The target is a MarR-family DNA-binding transcriptional regulator from Actinomycetes.

Target sequence: MTSHALAAAVTTLHREAAALYALIGREFGLTTQQAQLLCVLTSDRPSFSELATTLGCDRTNVTGMIDRLERRGLLARERDSEDRRVNRVTATQEGEQLIVRLRERFAESVADRFSRLTPEEHDRLAALATALTPGTAPNSKH

Starting nanobody, numbered sequentially along the chain: EVQLVESGGGLVQAGGSLRLSCVASGITLDLNKQAWYRQPPGNERDWVATISRRRTKYADSVKGRFTVSRDNAKNTLYLQMNSLEPEDTATYYCWDFQSWIWGQGTLVTVSS

Computed backbone of the complex, before any changes:
Amino acid sequence: MTSHALAAAVTTLHREAAALYALIGREFGLTTQQAQLLCVLTSDRPSFSELATTLGCDRTNVTGMIDRLERRGLLARERDSEDRRVNRVTATQEGEQLIVRLRERFAESVADRFSRLTPEEHDRLAALATALTPGTAPNSKH
Amino acid sequence: EVQLVESGGGLVQAGGSLRLSCVASGITLDLNKQAWYRQPPGNERDWVATISRRRTKYADSVKGRFTVSRDNAKNTLYLQMNSLEPEDTATYYCWDFQSWIWGQGTLVTVSS
Repeated sequence: MTSHALAAAVTTLHREAAALYALIGREFGLTTQQAQLLCVLTSDRPSFSELATTLGCDRTNVTGMIDRLERRGLLARERDSEDRRVNRVTATQEGEQLIVRLRERFAESVADRFSRLTPEEHDRLAALATALTPGTAPNSKH
Repeated sequence: EVQLVESGGGLVQAGGSLRLSCVASGITLDLNKQAWYRQPPGNERDWVATISRRRTKYADSVKGRFTVSRDNAKNTLYLQMNSLEPEDTATYYCWDFQSWIWGQGTLVTVSS
């Protein structure tokens, strides 16, 4: 019973996040998945496979998103220096500018959508979500 | 509990130099990617420079004048700013890509 309630909550949060990415994507002329890709570009020059895993989509979709973002001058692809079969992605100067604006708008939209939560509830939600992130523990080892 | 604290801002004459610091606690900078951004008065925040392991990138407007670096022993990010111009006047922020955390900012004013 408790696991069913948690599953429903996770489904609700996923739907809310998708709606926020769609909203912000429209403001910047991006699809929902393109906005999500730019918001999660956290690692140094991720491979296409790493992005597919992070986004939960197949590599064909990632390739298409990167092609379009590259044509718009926001991303650039590079071959991996150690494995020529691997392509990696970096943001251009225009991409770096857009990413910061996109993330700020996303954070503002989250604050607005979740305004019914008290500050304490906001902090608890953020802490719980951080604790669930793979490879990250509370108070990680720096 | 992640904190980034910028310092080193101030008033400087055009052509001068300034070194900004960003001290991190709650994270280890060496493991992640960080950036410097700046917000000119009345404008939006602009990207300045990004650093990761052994790689740096710079906005065209600062290339050749600014250098980003890290001191892992002090868990500190630096921005060395040379040949400053009035257009460099802004509040400078450091940013950690993993935690989505900004510092409080440090003001740099470049007078003509």

All structures here are computed rather than measured, so every effect on binding is a prediction.

## Trial 1: Positions 28 and 50

If Thr28Tyr and Thr50His are introduced, the predicted verdict for binding is impairment. In the baseline, our best design so far, CDR1's Thr28 has no lasting contact, and CDR2's Thr50 only grazes target Glu96. The variant cannot be placed reliably on the target, so neither new ring can be singled out.

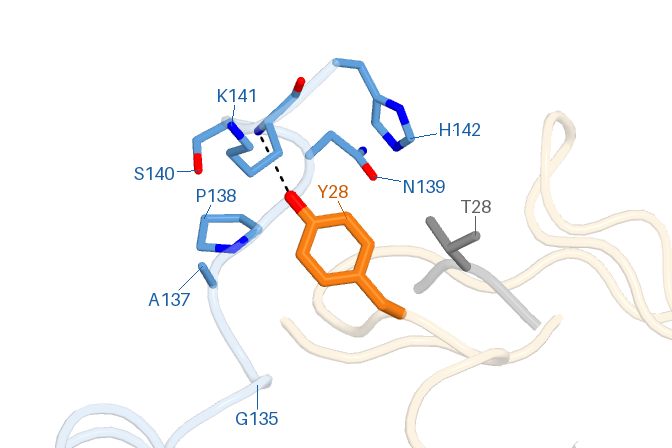
Thr28Tyr near target Pro138 to His142, with the old side chain gray, the new one orange and target residues blue. Dashes in these pictures mark polar contacts in a single prediction; the discussion ignores those that don't recur across predictions.

## Trial 2: Positions 57 and 98

The Lys57Leu, Gln98Glu variant is predicted to bind less avidly than the baseline. Lys57 in CDR2 hydrogen-bonds to target Thr90 and the Ala91 backbone and forms a salt bridge with Glu96, whereas Gln98 in CDR3 is peripheral. The variant's placement is uncertain, but leucine's side chain can make none of those bonds, a plausible cause.

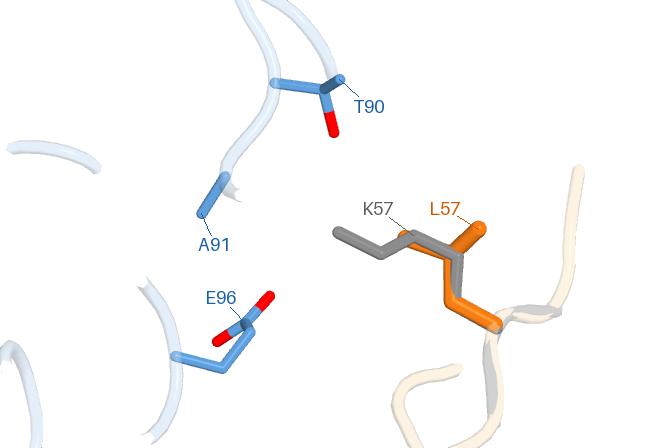
Lys57Leu, laid onto the earlier design's pose, with target Thr90, Ala91 and Glu96.

## Trial 3: Positions 28 and 34

For Thr28Ile with Gln34Val, the computed change in binding is essentially none. Neither CDR1 position holds a steady contact before or after, which may be why hydrophobic side chains are tolerated. The baseline stands.

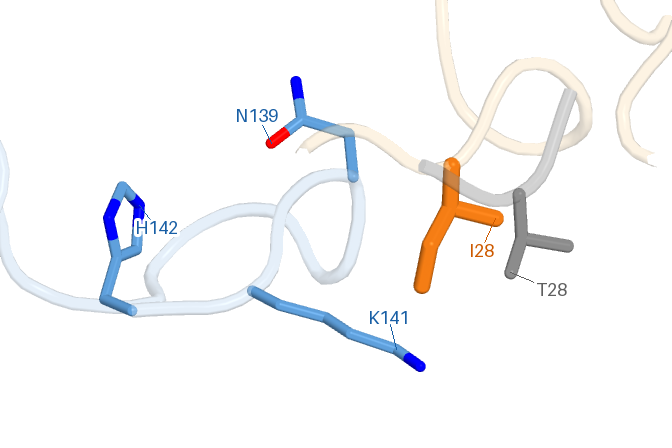
Thr28Ile with target Asn139, Lys141 and His142.

## Trial 4: Positions 31 and 98

If Leu31Ile and Gln98Arg go in, binding is expected to suffer. Leu31 in CDR1 has no regular partner, and Gln98 just brushes target Thr42 and Thr136. No dependable binding geometry emerges, and these sparse contacts do not explain why.

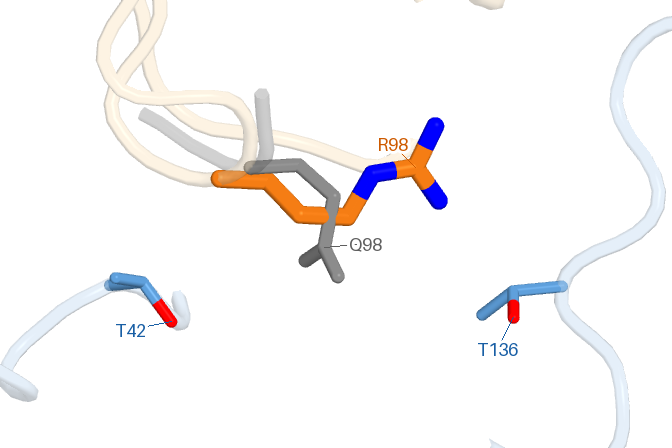
Gln98Arg with target Thr42 and Thr136.

## Trial 5: Positions 28 and 59

The Thr28Val, Ala59Tyr variant is expected to bind about as well as the baseline. Position 28 stays out of contact. In CDR2, Ala59 hardly reaches target Gln93, while the larger tyrosine rests against it. An added contact need not bring a gain, and neither swap is kept.

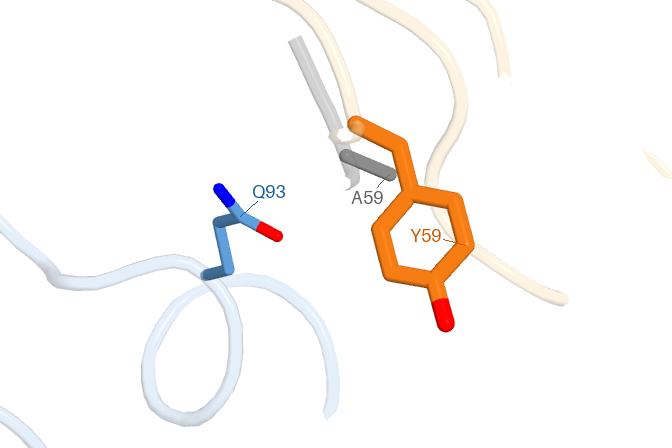
Ala59Tyr with target Gln93.

## Trial 6: Positions 50 and 55

For Thr50Asn with Arg55Met, the predicted change is a decrease in binding. Thr50 lies at the edge of target Glu96, and Arg55 in CDR2 leans against target Arg45, putting two positive charges together. Methionine should relieve that repulsion, yet the variant finds no trustworthy pose, so any benefit is absent or masked.

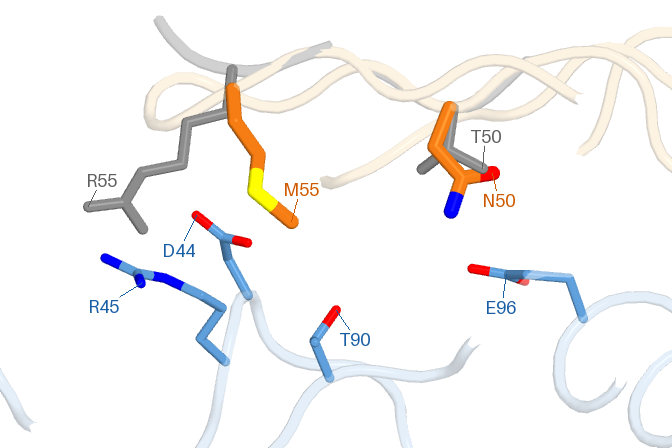
Arg55Met and Thr50Asn, laid onto the earlier design's pose, with target Asp44, Arg45, Thr90 and Glu96.

## Trial 7: Positions 57 and 97

If Lys57Arg and Phe97Tyr are introduced, the modelled verdict is improvement. Arg57 gives up lysine's hydrogen bond to target Thr90 but keeps the Ala91 backbone bond and the Glu96 salt bridge.

In CDR3, Phe97 only skims the target. Tyr97 packs against target Glu96, hydrogen-bonds to it, and makes a backbone hydrogen bond with Arg103. Its hydroxyl plausibly suits this polar spot, though the swaps are not tested separately. Both enter the baseline.

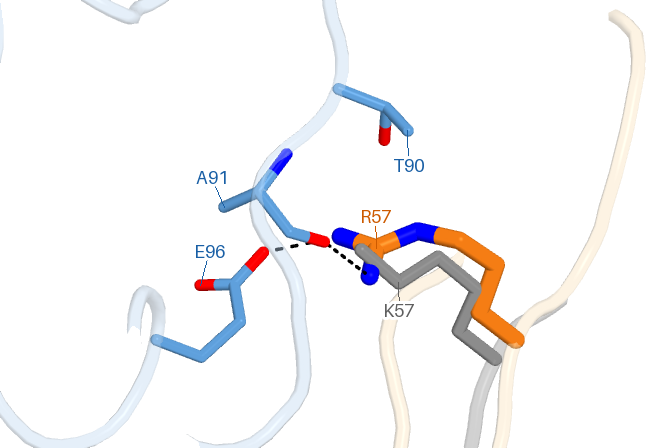
Lys57Arg with target Thr90, Ala91 and Glu96.

## Trial 8: Positions 26 and 57

The Gly26Tyr, Arg57Trp variant is predicted to bind far less avidly than the baseline. Gly26 in CDR1 merely grazes target Pro138, while Arg57 engages target Ala91 and Glu96. The complex is no longer modelled with confidence. Bulky, neutral tryptophan cannot form the salt bridge, although replacing a flexible glycine may also matter.

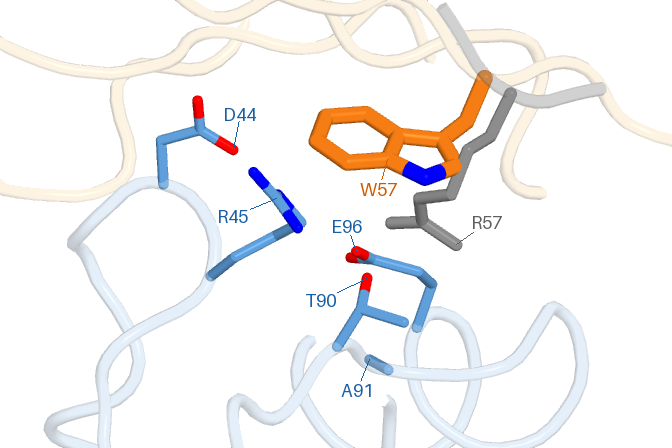
Arg57Trp with target Asp44, Arg45, Thr90, Ala91 and Glu96.

## Trial 9: Positions 31 and 33

For Leu31Asn with Lys33His, the computed change is a large decrease in binding. Leu31 scarcely meets target His142, but Lys33, also in CDR1, lies against Thr42 in a target loop. The variant's position is unresolved; perhaps the shorter, stiffer histidine cannot follow that loop as lysine does.

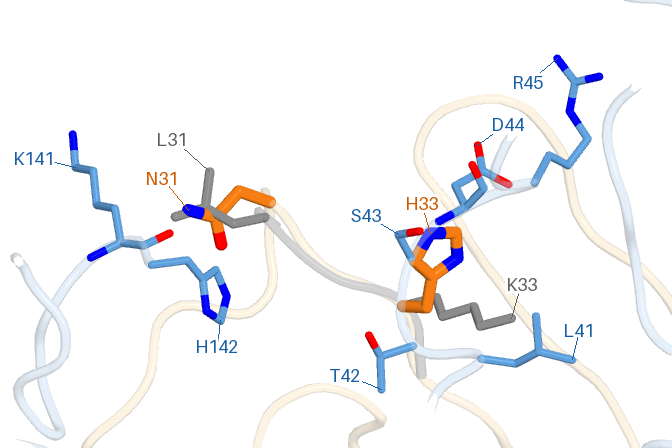
Lys33His and Leu31Asn, laid onto the earlier design's pose, with target Leu41 to Arg45, Lys141 and His142.

## Trial 10: Positions 57 and 98

If Arg57Ile and Gln98Gly go in, binding is predicted to suffer severely. Gln98 only brushes target Thr42, while isoleucine removes the charge that pairs with target Glu96. No reliable pose results. Leucine, tryptophan and isoleucine at 57 all accompany losses, suggesting a need for positive charge, though each comes with a second swap.

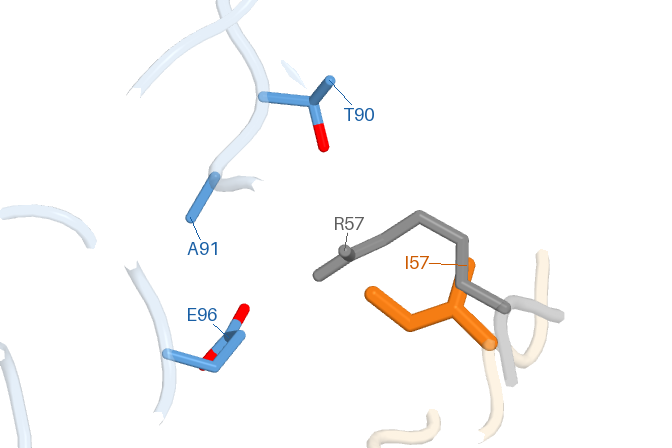
Arg57Ile with target Thr90, Ala91 and Glu96.

## Trial 11: Positions 50 and 55

The Thr50Arg, Arg55Val variant is expected to bind less avidly than the baseline. Unlike threonine, Arg50 hydrogen-bonds to target Thr90 and the Ala91 backbone and forms a salt bridge with Glu96. However, the binder's Arg57 loses its own bridge to Glu96, as though the two arginines compete.

Meanwhile, Val55 gives up Arg55's packing against target Arg45 and the salt bridge to Glu78 seen in this baseline. The new contacts seem to replace old ones rather than add to them.

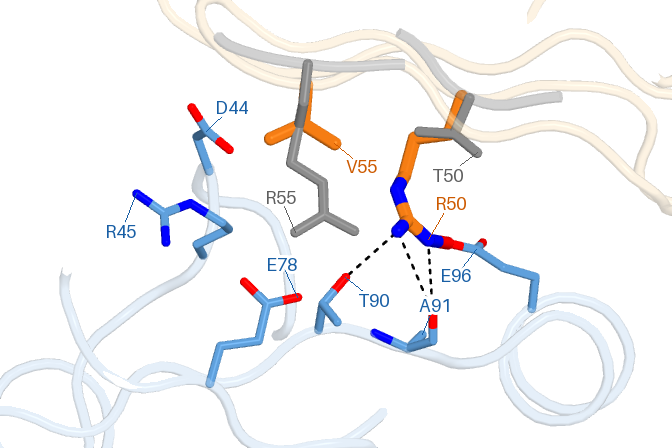
Arg55Val and Thr50Arg with target Asp44, Arg45, Glu78, Thr90, Ala91 and Glu96.

## Trial 12: Positions 52 and 55

For Ser52Gly with Arg55Asn, the predicted change is an increase in binding. Gly52 loses serine's hydrogen bond and packing with target Asp44, but its CDR2 neighbors Arg53 and Arg54 gain backbone hydrogen bonds to that aspartate. Glycine may let the loop settle differently.

Asn55 forfeits the bridge to target Glu78 but still packs against target Arg45, now without a like charge. Either swap could be responsible, and both are carried forward.

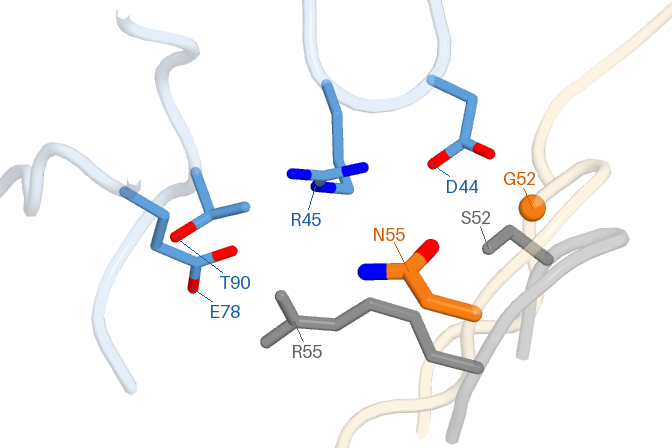
Arg55Asn and Ser52Gly with target Asp44, Arg45, Glu78 and Thr90.

## Trial 13: Positions 55 and 100

If Asn55Lys and Trp100Glu are introduced, the computed verdict is impairment. Lys55 trades packing against target Arg45 for a salt bridge with Glu78. In CDR3, Trp100 covers target Cys39, Arg103 and Phe106, whereas glutamate contacts only Arg103, adding a salt bridge.

The binder's Trp95 gains packing on target Val100, but its Tyr37 and Trp102 lose hydrogen bonds to Glu96 and Glu104, respectively. Two exposed charge pairs apparently cannot repay the lost bonds and aromatic packing.

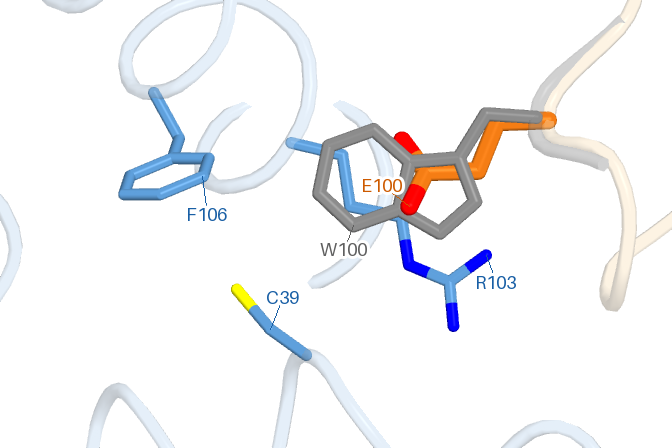
Trp100Glu with target Cys39, Arg103 and Phe106.

## Trial 14: Positions 28 and 32

The Thr28Ile, Asn32His variant is predicted to bind about as well as the baseline. Both CDR1 positions start without steady contacts. Ile28 now packs against target Ala137 and Pro138, and His32 skims Pro134 and Gly135. The binder's Lys33 and Tyr37 lose hydrogen bonds to the target's Ser43 backbone and Glu96, respectively, perhaps cancelling any gain. The baseline is unchanged.

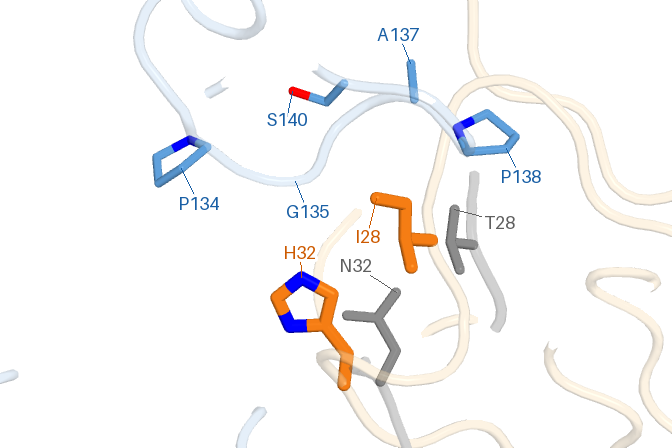
Thr28Ile and Asn32His with target Pro134, Gly135, Ala137 and Pro138.

## Trial 15: Positions 54 and 97

For Arg54Gly with Tyr97Ile, the modelled change is a decrease in binding. Gly54 lacks the backbone bond Arg54 makes with target Asp44. Ile97 still packs against target Thr42 but loses tyrosine's contacts with Glu96 and Arg103. The binder's Tyr37 also loses its bond to Glu96. A new salt bridge from the binder's Arg45 to target Glu104 seems too little to compensate.

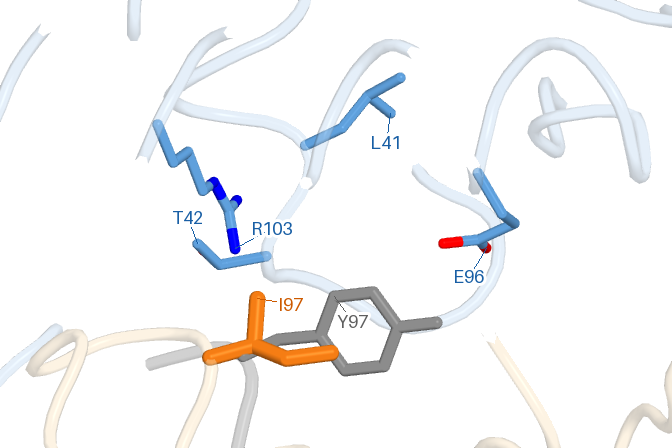
Tyr97Ile with target Leu41, Thr42, Glu96 and Arg103.

## Trial 16: Positions 32 and 34

If Asn32His and Gln34Val go in, binding is predicted to improve. Neither position contacts the target consistently, before or after. Elsewhere, the binder's Trp95 gains packing on target Val100, and its Tyr37 loses a hydrogen bond to Glu96.

These contacts do not explain the gain, and each swap was earlier neutral alongside Thr28Ile. An indirect effect on the binder's shape is possible. Both swaps join the baseline.

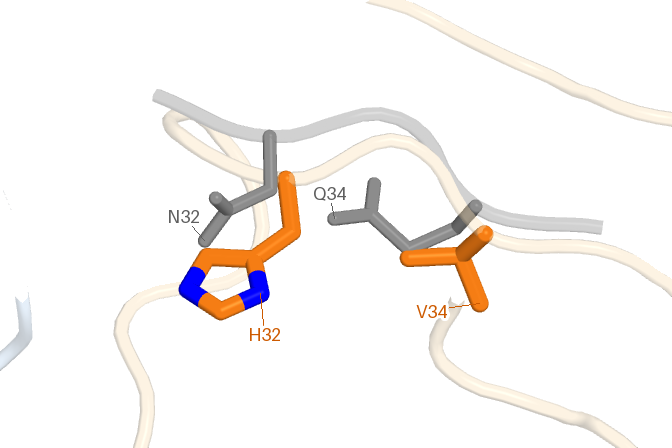
Asn32His and Gln34Val, with no target residue close enough to be drawn.

## Trial 17: Positions 30 and 31

The Asp30Arg, Leu31Asp variant is expected to bind about as well as the baseline. Leu31's faint touch on target Gly135 disappears, and neither new CDR1 charge finds a partner. The binder's Glu44 loses its salt bridge to target Arg101, at little apparent cost. Neither swap is retained.

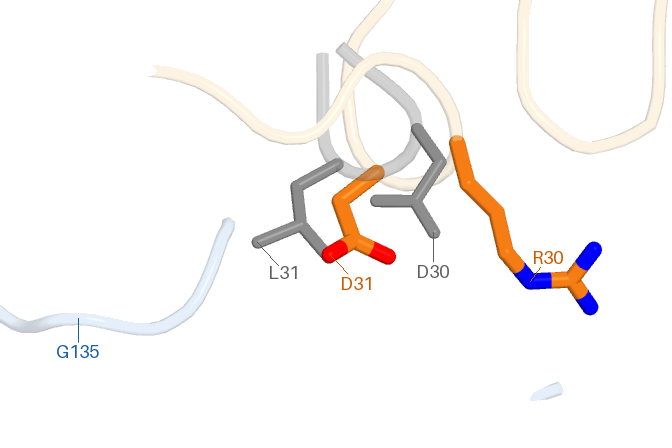
Leu31Asp and Asp30Arg with target Gly135.

## Trial 18: Positions 55 and 97

For Asn55Tyr with Tyr97Phe, the predicted change is a large decrease in binding. Tyr55 extends asparagine's packing from target Arg45 to Asp44 as well. Phe97 packs against target Thr42 and Arg103 but loses the hydrogen bonds to Glu96 and Arg103.

The binder's Lys33 also lets go of target Ser43, and its Trp95 leaves Val100. The missing hydroxyl is a plausible cause, though bulk at 55 may contribute.

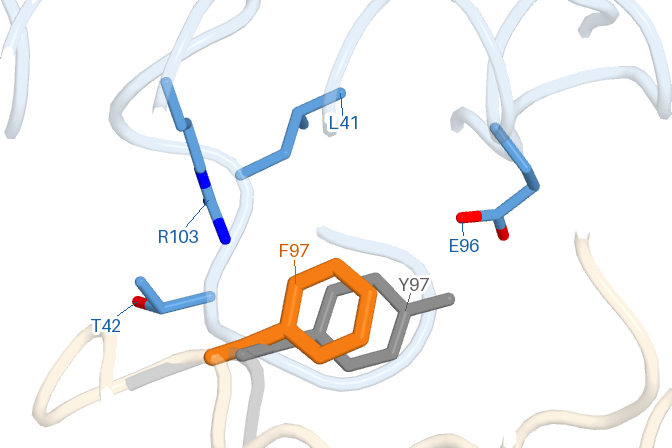
Tyr97Phe with target Leu41, Thr42, Glu96 and Arg103.

## The final design

The best design, from trial 16, carries Asn32His, Gln34Val, Ser52Gly, Arg55Asn, Lys57Arg and Phe97Tyr. It is predicted to bind far better than the start, through a confidently modelled interface.

Final sequence: EVQLVESGGGLVQAGGSLRLSCVASGITLDLHKVAWYRQPPGNERDWVATIGRRNTRYADSVKGRFTVSRDNAKNTLYLQMNSLEPEDTATYYCWDYQSWIWGQGTLVTVSS

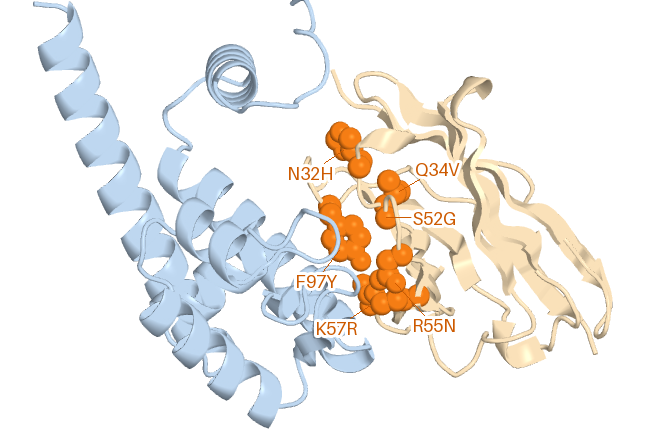
The final complex, with the target pale blue, the binder pale orange and side chains that differ from the start as orange spheres.

## What this target wants

Around target Glu96, the predictions favor a positive side chain at binder position 57 and a hydrogen-bonding tyrosine at 97. Along the helix, they favor broad aromatic packing: the binder's Trp47 on target Gln93 and Glu96, its Tyr37, Trp95 and Trp102 on Val100, and its Trp100 across Cys39, Arg103 and Phe106. The binder's Glu44, Asp46 and Asp60 add polar links to target Arg101, Gln97 and Gln93, respectively.

At the target loop from Thr42 to Arg45, the preferred binder offers Lys33, backbone hydrogen bonds from positions 53 and 54, and Gly52 paired with a small, neutral Asn55. His32 and Val34 are favored together without direct contact, while positions 28, 30 and 59 appear tolerant of some change.

Because every swap comes paired, the cautions are inferences. The predictions disfavor hydrophobic residues at 57, losing the hydroxyl at 97, trading Trp100 for a charge, and replacing Lys33, Thr50 or Gln98.